Designing a nanobody against the regulatory protein Spx

The target was the regulatory protein Spx from Alphaproteobacteria, and the binder was a nanobody, the single variable domain of a heavy-chain antibody.

Target sequence: MITVYGLKNCDTCRKAMKWLDEQGLRHQFIDVRKDGVEEADITRWIDAVGWETLLNKRGTTWRGLGDAVKESTNESTAAALMAAHPALIKRPVFEMNGRVVVGFRDEQRRLLEDG

Starting nanobody: QVQLQESGGGLVQAGGSLRLSCAASGSIFRSNDMGWYRQAPGKEREFVAGIDDIGFPVYADSVKGRFTISRDNAKNTVYLQMNSLKPEDTAVYYCAVGEDWGQDDDSYDPEFVKYWGQGTQVTVSS

Computed backbone of the complex, before any changes:
């Protein structure tokens, strides 16, 4: 069972879900905005891959933050910031068998296939 | 050093077709999203179409149903088939390399393009 965290309007999430179906991999989807995500969940992901890997800086949410907020973002503040602004979480996040995988490139696909 | 080679532009009558090509190095091609942007005179560069490493295409609303993006991994080449061309499609078309396009609605903003091609002119006469 693979749990996929993301946004339904995210192109990468849509292609990941289509790919999981095509591979016959059992999965469920959690929309981090609609269904919510706890700070504890985000902390678990940060512990696995690092806050810098998890942080999405490529959108208007990050660019719209004040400079003071951006400068104060670090390992101890990132989880709360991402909980307040779920669009800051890079997508998709996959959880499976106690492992966390972020993104959907060839490396991540191989990890997902291996279970 | 130039790593993107565009071809296929030209002059065409409205309603006609053109096929653009962009060849890239294998390391750039396989590691990244590939796509096309265009810039009409006096306008900002805008997203046209993109395709990821597994062939998932995305299109701007203005070209859906008329343009088709595809990739040939054996040739490290991305194509843009442009059908039913209109005078408003007149622009310089740029091959583009992106990273992690598709995270957000605005991830196709030109500022997130990693490498640009030199551009090829497409002119659609009425």
């Amino acid at each position: 069972m693979i749990t996929v965290y993301g946004l339904k309007n995210c192109d990468t999430c849509r292609k990941a879900m289509k790919w999981l179906d095509e591979q016959g991999l059992r999965h469920q989807f959690i929309d981090v905005r609609k269904d919510g995500v706890e700070e504890a969940d985000i902390t678990r992901w940060i512990d696995a891959v690092g806050w810098e890997t998890l942080l999405n800086k490529r959108g208007t949410t990050w660019r719209g933050l004040g400079d003071a907020v951006k400068e104060s973002t670090n390992e101890s503040t990132a989880a709360a910031l991402m909980a307040a602004h779920p669009a800051l979480i890079k997508r998709p996040v996959f959880e499976m068998n106690g492992r966390v995988v972020v993104g959907f490139r060839d490396e991540q696909r191989r990890l997902l296939e291996d279970g | 050093q130039v790593q993107l080679q565009e071809s296929g532009g030209g002059l065409v009558q409205a309603g006609g077709s053109l096929r653009l090509s962009c060849a890239a190095s294998g390391s750039i091609f396989r590691s990244n999203d590939m796509g096309w942007y265009r810039q009409a005179p006096g306008k900002e560069r805008e997203f046209v179409a993109g395709i990821d490493d597994i062939g998932f295409p995305v299109y701007a609303d203005s070209v859906k149903g008329r343009f088709t993006i595809s990739r040939d991994n054996a040739k490290n080449t991305v194509y843009l088939q442009m059908n039913s061309l209109k005078p408003e499609d007149t622009a310089v078309y740029y091959c583009a390399v992106g990273e992690d396009w598709g995270q957000d609605d605005d991830s196709y903003d030109p500022e997130f393009v990693k490498y640009w091609g030199q551009g090829t002119q497409v002119t659609v006469s009425s």

The site combined helical residues, including target Asp11, Thr12, Lys15, Arg63 and Arg109, with loop residues such as Arg58, Arg91 and Arg105. The nanobody reached it through its three binding loops, CDR1, CDR2 and CDR3. Numbering runs sequentially along each chain and follows no antibody scheme.

Every structure and outcome here was computed, and none was confirmed by experiment. Each trial changed only the binder and was compared with the current lead, which at first was the starting nanobody.

Trial 1. After changing glutamate 99 to glycine, glutamine 103 to glutamate and aspartate 105 to tyrosine, all in CDR3, the binder showed a loss in predicted affinity. Glu99 had formed a salt bridge with target Arg58, Gln103 had packed against and hydrogen-bonded with target Arg91, and Asp105 had only grazed target Asn9. The variant could not be placed reliably, so its new contacts were unknown, but losing the acid beside Arg58 was a plausible cost.

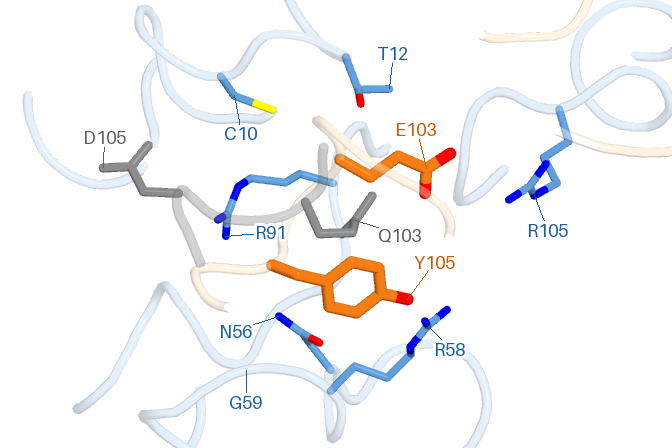
Glutamine 103 to glutamate and aspartate 105 to tyrosine are shown with target Arg58, Arg91 and Arg105, with old side chains gray, new ones orange and target residues blue. Throughout, dashed lines are the polar contacts of just the one model drawn; only those that persist from model to model count as bonds in the text.

Trial 2. Changing glycine 102 to leucine, glutamine 103 to phenylalanine, aspartate 106 to glutamate and glutamate 111 to aspartate was a predicted setback. The Gly102 backbone had hydrogen-bonded to the backbone of target Asp11 and Thr12, an approach that may leave little room for a side chain. Asp106 had rested on target Gly59 and Thr60, and Glu111 had paired with target Arg63. Both stayed acidic but changed reach. No dependable complex emerged to show which change mattered.

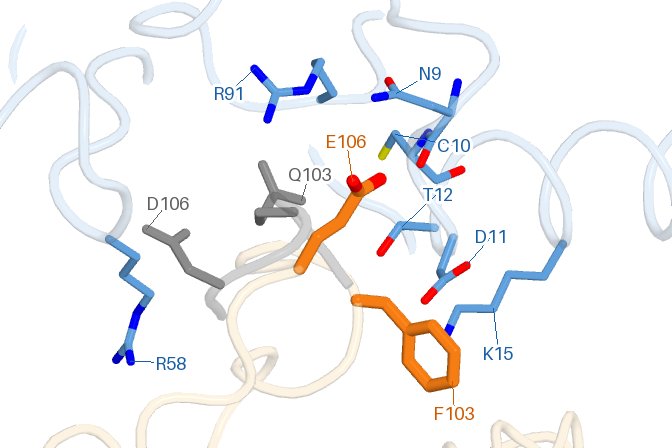
Glutamine 103 to phenylalanine and aspartate 106 to glutamate are overlaid on the earlier design's pose, with target Asp11, Thr12, Arg58 and Arg91.

Trial 3. When serine 31 was changed to glutamine and glycine 102 to valine, predicted affinity fell. Ser31, in CDR1, had only brushed target Arg105, which made position 102 the likelier cause. Valine branches next to the backbone and may have crowded target Asp11 and Thr12, though the binding mode was too uncertain to check.

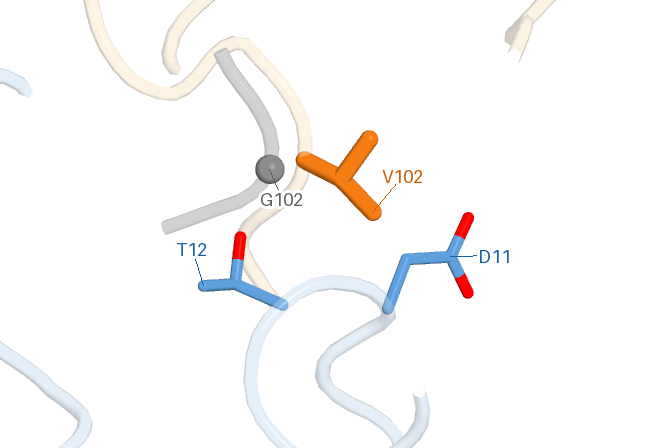
Glycine 102 to valine is shown with target Asp11 and Thr12.

Trial 4. Changing phenylalanine 56 to tryptophan and phenylalanine 112 to asparagine was expected to raise affinity. In CDR2, Phe56 had lain against target Lys15, and the larger ring reached Lys18 as well, probably using the greasy stems of both lysines. In CDR3, Asn112 kept the packing against target Arg58 and added a hydrogen bond to its backbone. Binder Asp109 also gained a salt bridge with target Arg63. This variant became the current lead.

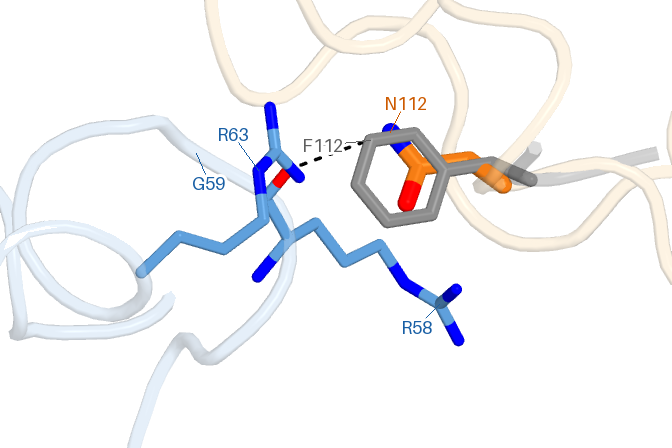
Phenylalanine 112 to asparagine is shown with target Arg58, Gly59 and Arg63.

Trial 5. For isoleucine 54 to aspartate with glutamate 99 to methionine, the prediction was reduced binding. Ile54, in CDR2, had packed against target Arg109. An acid might seem a good partner there, but it offered less nonpolar surface, and target Asp106 lay nearby. Methionine could not replace the salt bridge from Glu99 to target Arg58. These remained inferences, since the model found no convincing placement.

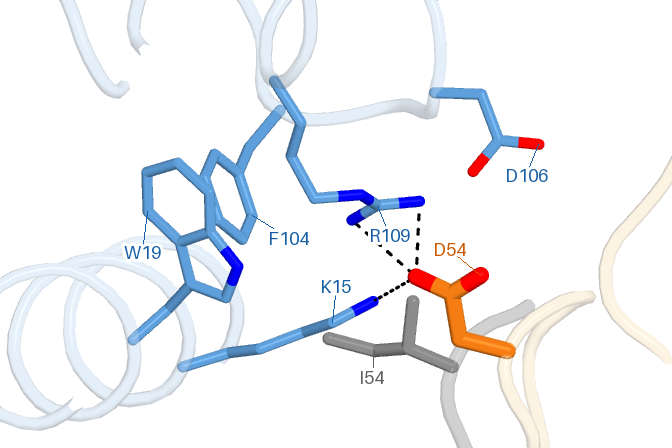
Isoleucine 54 to aspartate is shown with target Phe104, Asp106 and Arg109.

Trial 6. The computed verdict on aspartate 33 to arginine, aspartate 104 to leucine and aspartate 106 to asparagine was a large loss in affinity. These acids had paired with target Arg105, Arg91 and Arg63, respectively, and Asp104 had also hydrogen-bonded to target Asn56. The complex was poorly defined, but stripping these charges and setting an arginine opposite Arg105 probably spoiled the match with a basic surface.

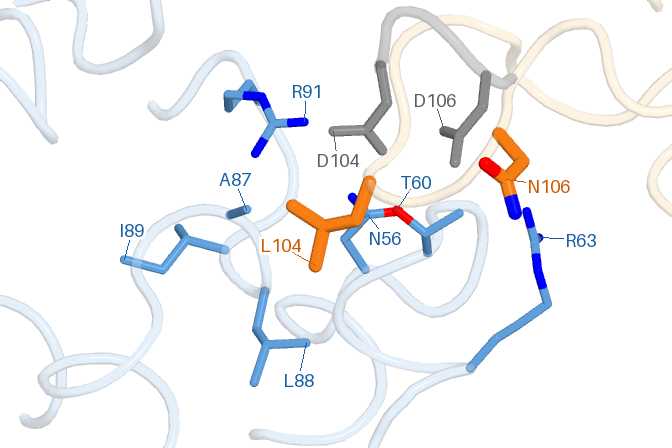
Aspartate 106 to asparagine and aspartate 104 to leucine are overlaid on the earlier design's pose, with target Asn56, Thr60, Arg63 and Arg91.

Trial 7. After changing serine 31 to glutamate, isoleucine 54 to leucine and aspartate 106 to arginine, the binder roughly matched the current lead in predicted affinity. Position 31 still only skimmed target Arg105. Arg106 lay against target Thr60 but gave up the hydrogen bonds to it and the salt bridge with target Arg63. Possibly in compensation, Leu54 reached target Phe104 as well as Arg109, and an unfavorable approach between binder Asp53 and target Asp106 disappeared. The changes were not kept.

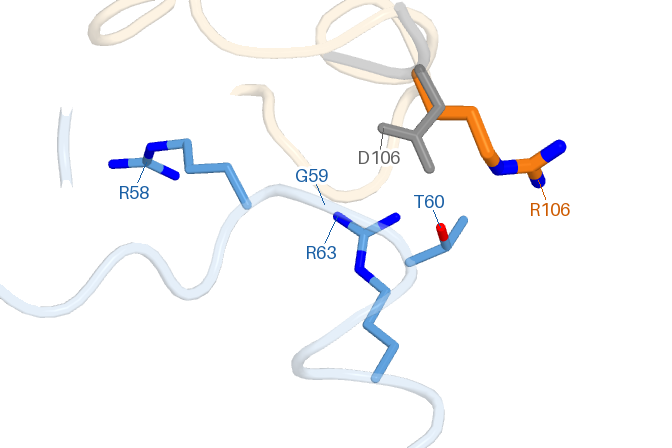
Aspartate 106 to arginine is shown with target Gly59, Thr60 and Arg63.

Trial 8. Changing glutamate 99 to arginine, aspartate 100 to methionine and glutamate 111 to tyrosine was a severe predicted setback. These CDR3 acids had formed salt bridges with target Arg58, Arg105 and Arg63, respectively. No replacement could do so, and Arg99 would probably have repelled Arg58, although the variant had no trustworthy structure to confirm it.

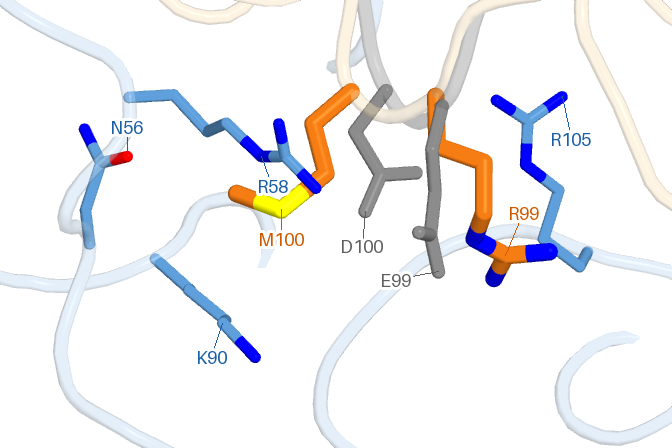
Aspartate 100 to methionine and glutamate 99 to arginine are shown with target Arg58, Lys90 and Arg105.

Trial 9. When aspartate 52 was changed to glutamine and aspartate 100 to glutamate, modelled affinity dropped. In CDR2, packing and a salt bridge with target Lys15 gave way to a hydrogen bond. The longer Glu100 paired with target Lys90 instead of Arg105. Binder Trp101 gained a backbone hydrogen bond to target Thr12, but Trp56 lost touch with target Lys18. A looser hold on the helix bearing Lys15 and Lys18 may have outweighed the gains.

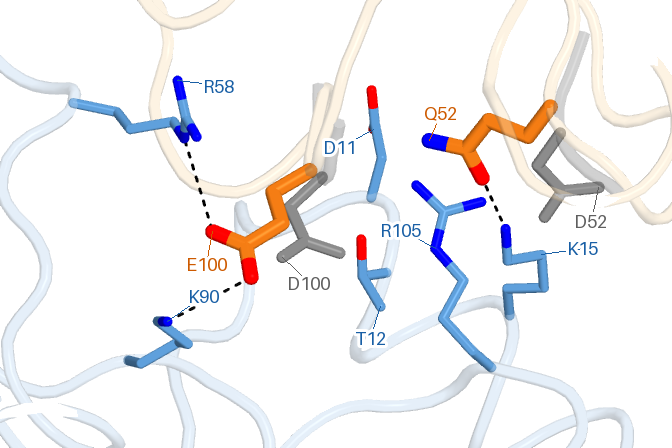
Aspartate 100 to glutamate and aspartate 52 to glutamine are shown with target Lys15, Lys90 and Arg105.

Trial 10. Changing tryptophan 56 to glutamate and glutamate 111 to tryptophan was expected to leave affinity about intact. Glu56 still lay against target Lys15 and traded packing on Lys18 for a salt bridge. Trp111 made the opposite trade, losing its salt bridge with target Arg63 but spreading over Arg58, Gly59 and Arg63. Lysine and arginine offer both a charged tip and a nonpolar stem, so either chemistry may have served, or a gain may have masked a loss. The current lead stayed.

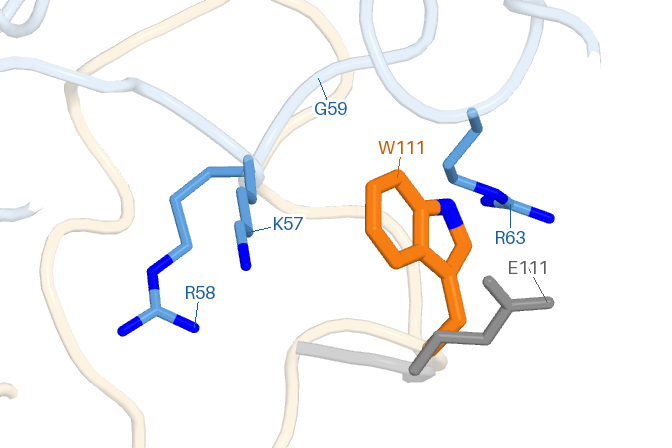
Glutamate 111 to tryptophan is shown with target Arg58, Gly59 and Arg63.

Trial 11. For valine 58 to isoleucine, glutamate 99 to aspartate, tyrosine 108 to arginine and asparagine 112 back to phenylalanine, the prediction was enhanced binding. Ile58 packed against target Asp11, which valine had only grazed, and Arg108 replaced a hydrogen bond to that acid with a salt bridge. Asp99 paired with both target Arg58 and Arg105, while binder Asp100 moved from Arg105 to target Thr12. Phe112 gave up the hydrogen bond to the Arg58 backbone but covered both Arg58 and Arg63. No single change could be credited, and all were carried into the current lead.

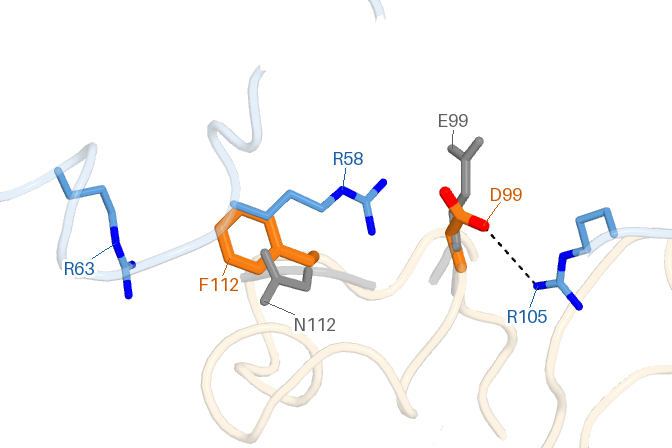
Glutamate 99 to aspartate and asparagine 112 to phenylalanine are shown with target Arg58, Arg63 and Arg105.

Trial 12. The computed verdict on tryptophan 56 to asparagine and aspartate 104 to tryptophan was a steep loss in affinity. Asparagine had neither a ring nor a negative charge to offer target Lys15 and Lys18, and tryptophan put bulk where Asp104 had paired with target Arg91. Either could have contributed, and the predicted arrangement was too doubtful to separate them.

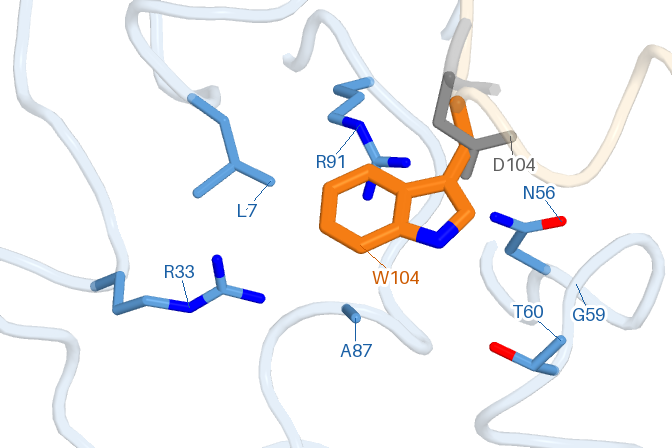
Aspartate 104 to tryptophan is shown with target Asn56, Thr60 and Arg91.

Trial 13. After changing aspartate 33 to serine, aspartate 99 to asparagine and aspartate 109 to arginine, the binder showed far lower predicted affinity. Asp33 and Asp99 had both engaged target Arg105, Asp99 had also held target Arg58, and Asp109 had paired with target Arg63. Serine and asparagine are small and polar, so lost charge seemed a likelier cause than crowding. The new contacts could not be determined.

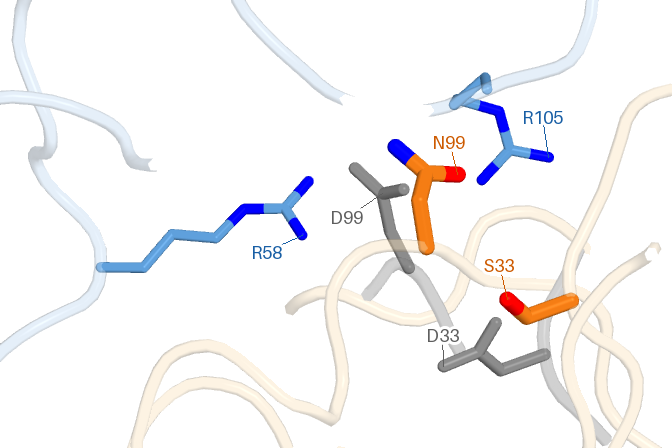
Aspartate 99 to asparagine and aspartate 33 to serine are shown with target Arg58 and Arg105.

Trial 14. Changing aspartate 33 to proline, aspartate 52 to asparagine, aspartate 99 to leucine and phenylalanine 112 to leucine was a major predicted setback. It removed acidic partners of target Arg105, Lys15 and Arg58, along with the ring over Arg58 and Arg63. The variant settled into no clear position, and the lost charge pairing was again a reasonable suspect.

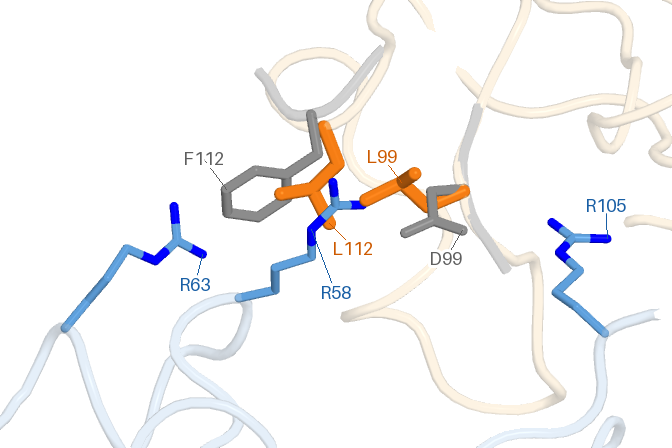
Phenylalanine 112 to leucine and aspartate 99 to leucine are overlaid on the earlier design's pose, with target Arg58, Arg63 and Arg105.

Trial 15. When methionine 34 was changed to isoleucine, aspartate 109 to leucine and lysine 114 to aspartate, predicted affinity rose. Position 34, in CDR1, made no lasting target contact before or after. Leu109 gave up the salt bridge with target Arg63 and only brushed Thr60, but binder Glu111 still paired with Arg63. Lys114 had made no stable contact, whereas Asp114 formed a salt bridge with target Arg58, a plausible source of the gain. Binder Phe112 also reached target Gly59, although Asp99 lost its salt bridge with target Arg105. This variant became the current lead.

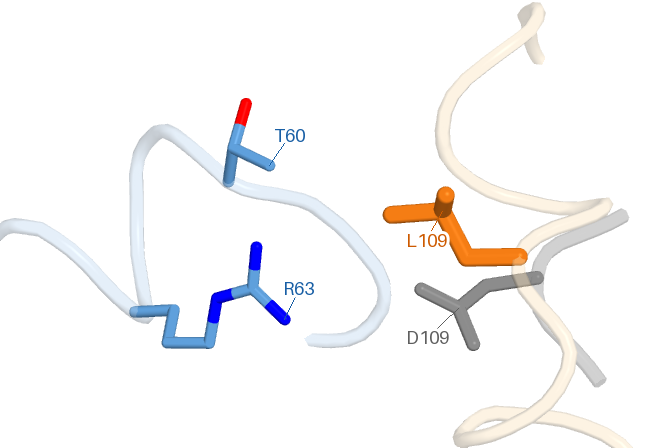
Aspartate 109 to leucine is shown with target Thr60 and Arg63.

Trial 16. Changing asparagine 32 to glutamate, glycine 102 to leucine, glutamine 103 to methionine and glutamate 111 to tyrosine was expected to lower affinity sharply. Position 32 lost its faint contact with target Arg105. Leu102 only skimmed target Asp11 and Thr12, where glycine had bonded to their backbone. Met103 picked up a backbone bond to Asp11 and packed against target Cys10 and Arg91, but lost the hydrogen bonds to Arg91. Tyr111 kept only packing against target Arg63. Even the unchanged Asp99 let go of target Arg58, suggesting that CDR3 had shifted.

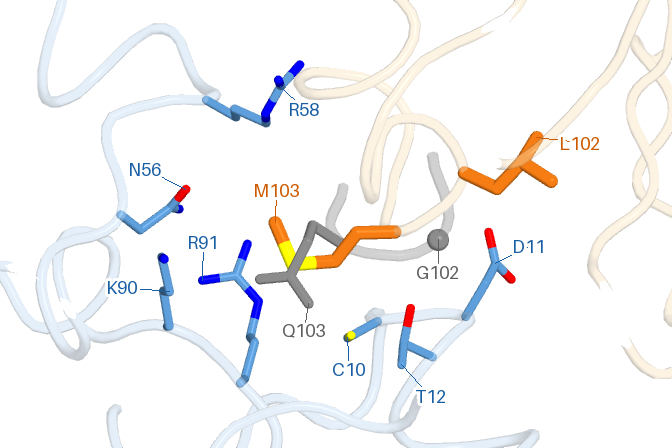
Glutamine 103 to methionine and glycine 102 to leucine are shown with target Cys10, Asp11, Thr12 and Arg91.

The best design overall came from trial 15. It differed from the start by Ile34, Trp56, Ile58, Asp99, Arg108, Leu109 and Asp114. Its predicted binding was far better than that of the starting nanobody, with moderate confidence in the modelled interface.

Final nanobody: QVQLQESGGGLVQAGGSLRLSCAASGSIFRSNDIGWYRQAPGKEREFVAGIDDIGWPIYADSVKGRFTISRDNAKNTVYLQMNSLKPEDTAVYYCAVGDDWGQDDDSRLPEFVDYWGQGTQVTVSS

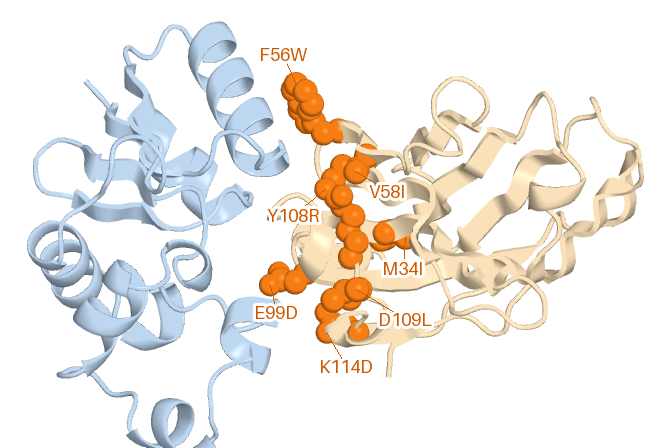
The whole final complex is shown with the target pale blue, the binder pale orange and the side chains that differ from the start as orange spheres.

For this target, the predictions favored acids placed against its basic residues: binder Asp33 and Asp53 at target Arg105, Asp52 at Lys15, Asp99 and Asp114 at Arg58, Asp104 at Arg91 and Glu111 at Arg63. Target Asp11 was the exception, and took binder Arg108. The best design also had aromatic rings at binder positions 56 and 112, lying on lysine and arginine side chains, while Gly102 and Gln103 held CDR3 against the target backbone.

Every variant that removed the acid at binder position 33, 52, 99 or 104, or replaced Gly102 or Gln103, fared worse. Those changes always came with others, so no single one was shown to be responsible, but the predictions favored avoiding them. The acids at binder positions 106, 109 and 111, around target Arg63, looked more negotiable, since each was replaced in a variant that held level or improved.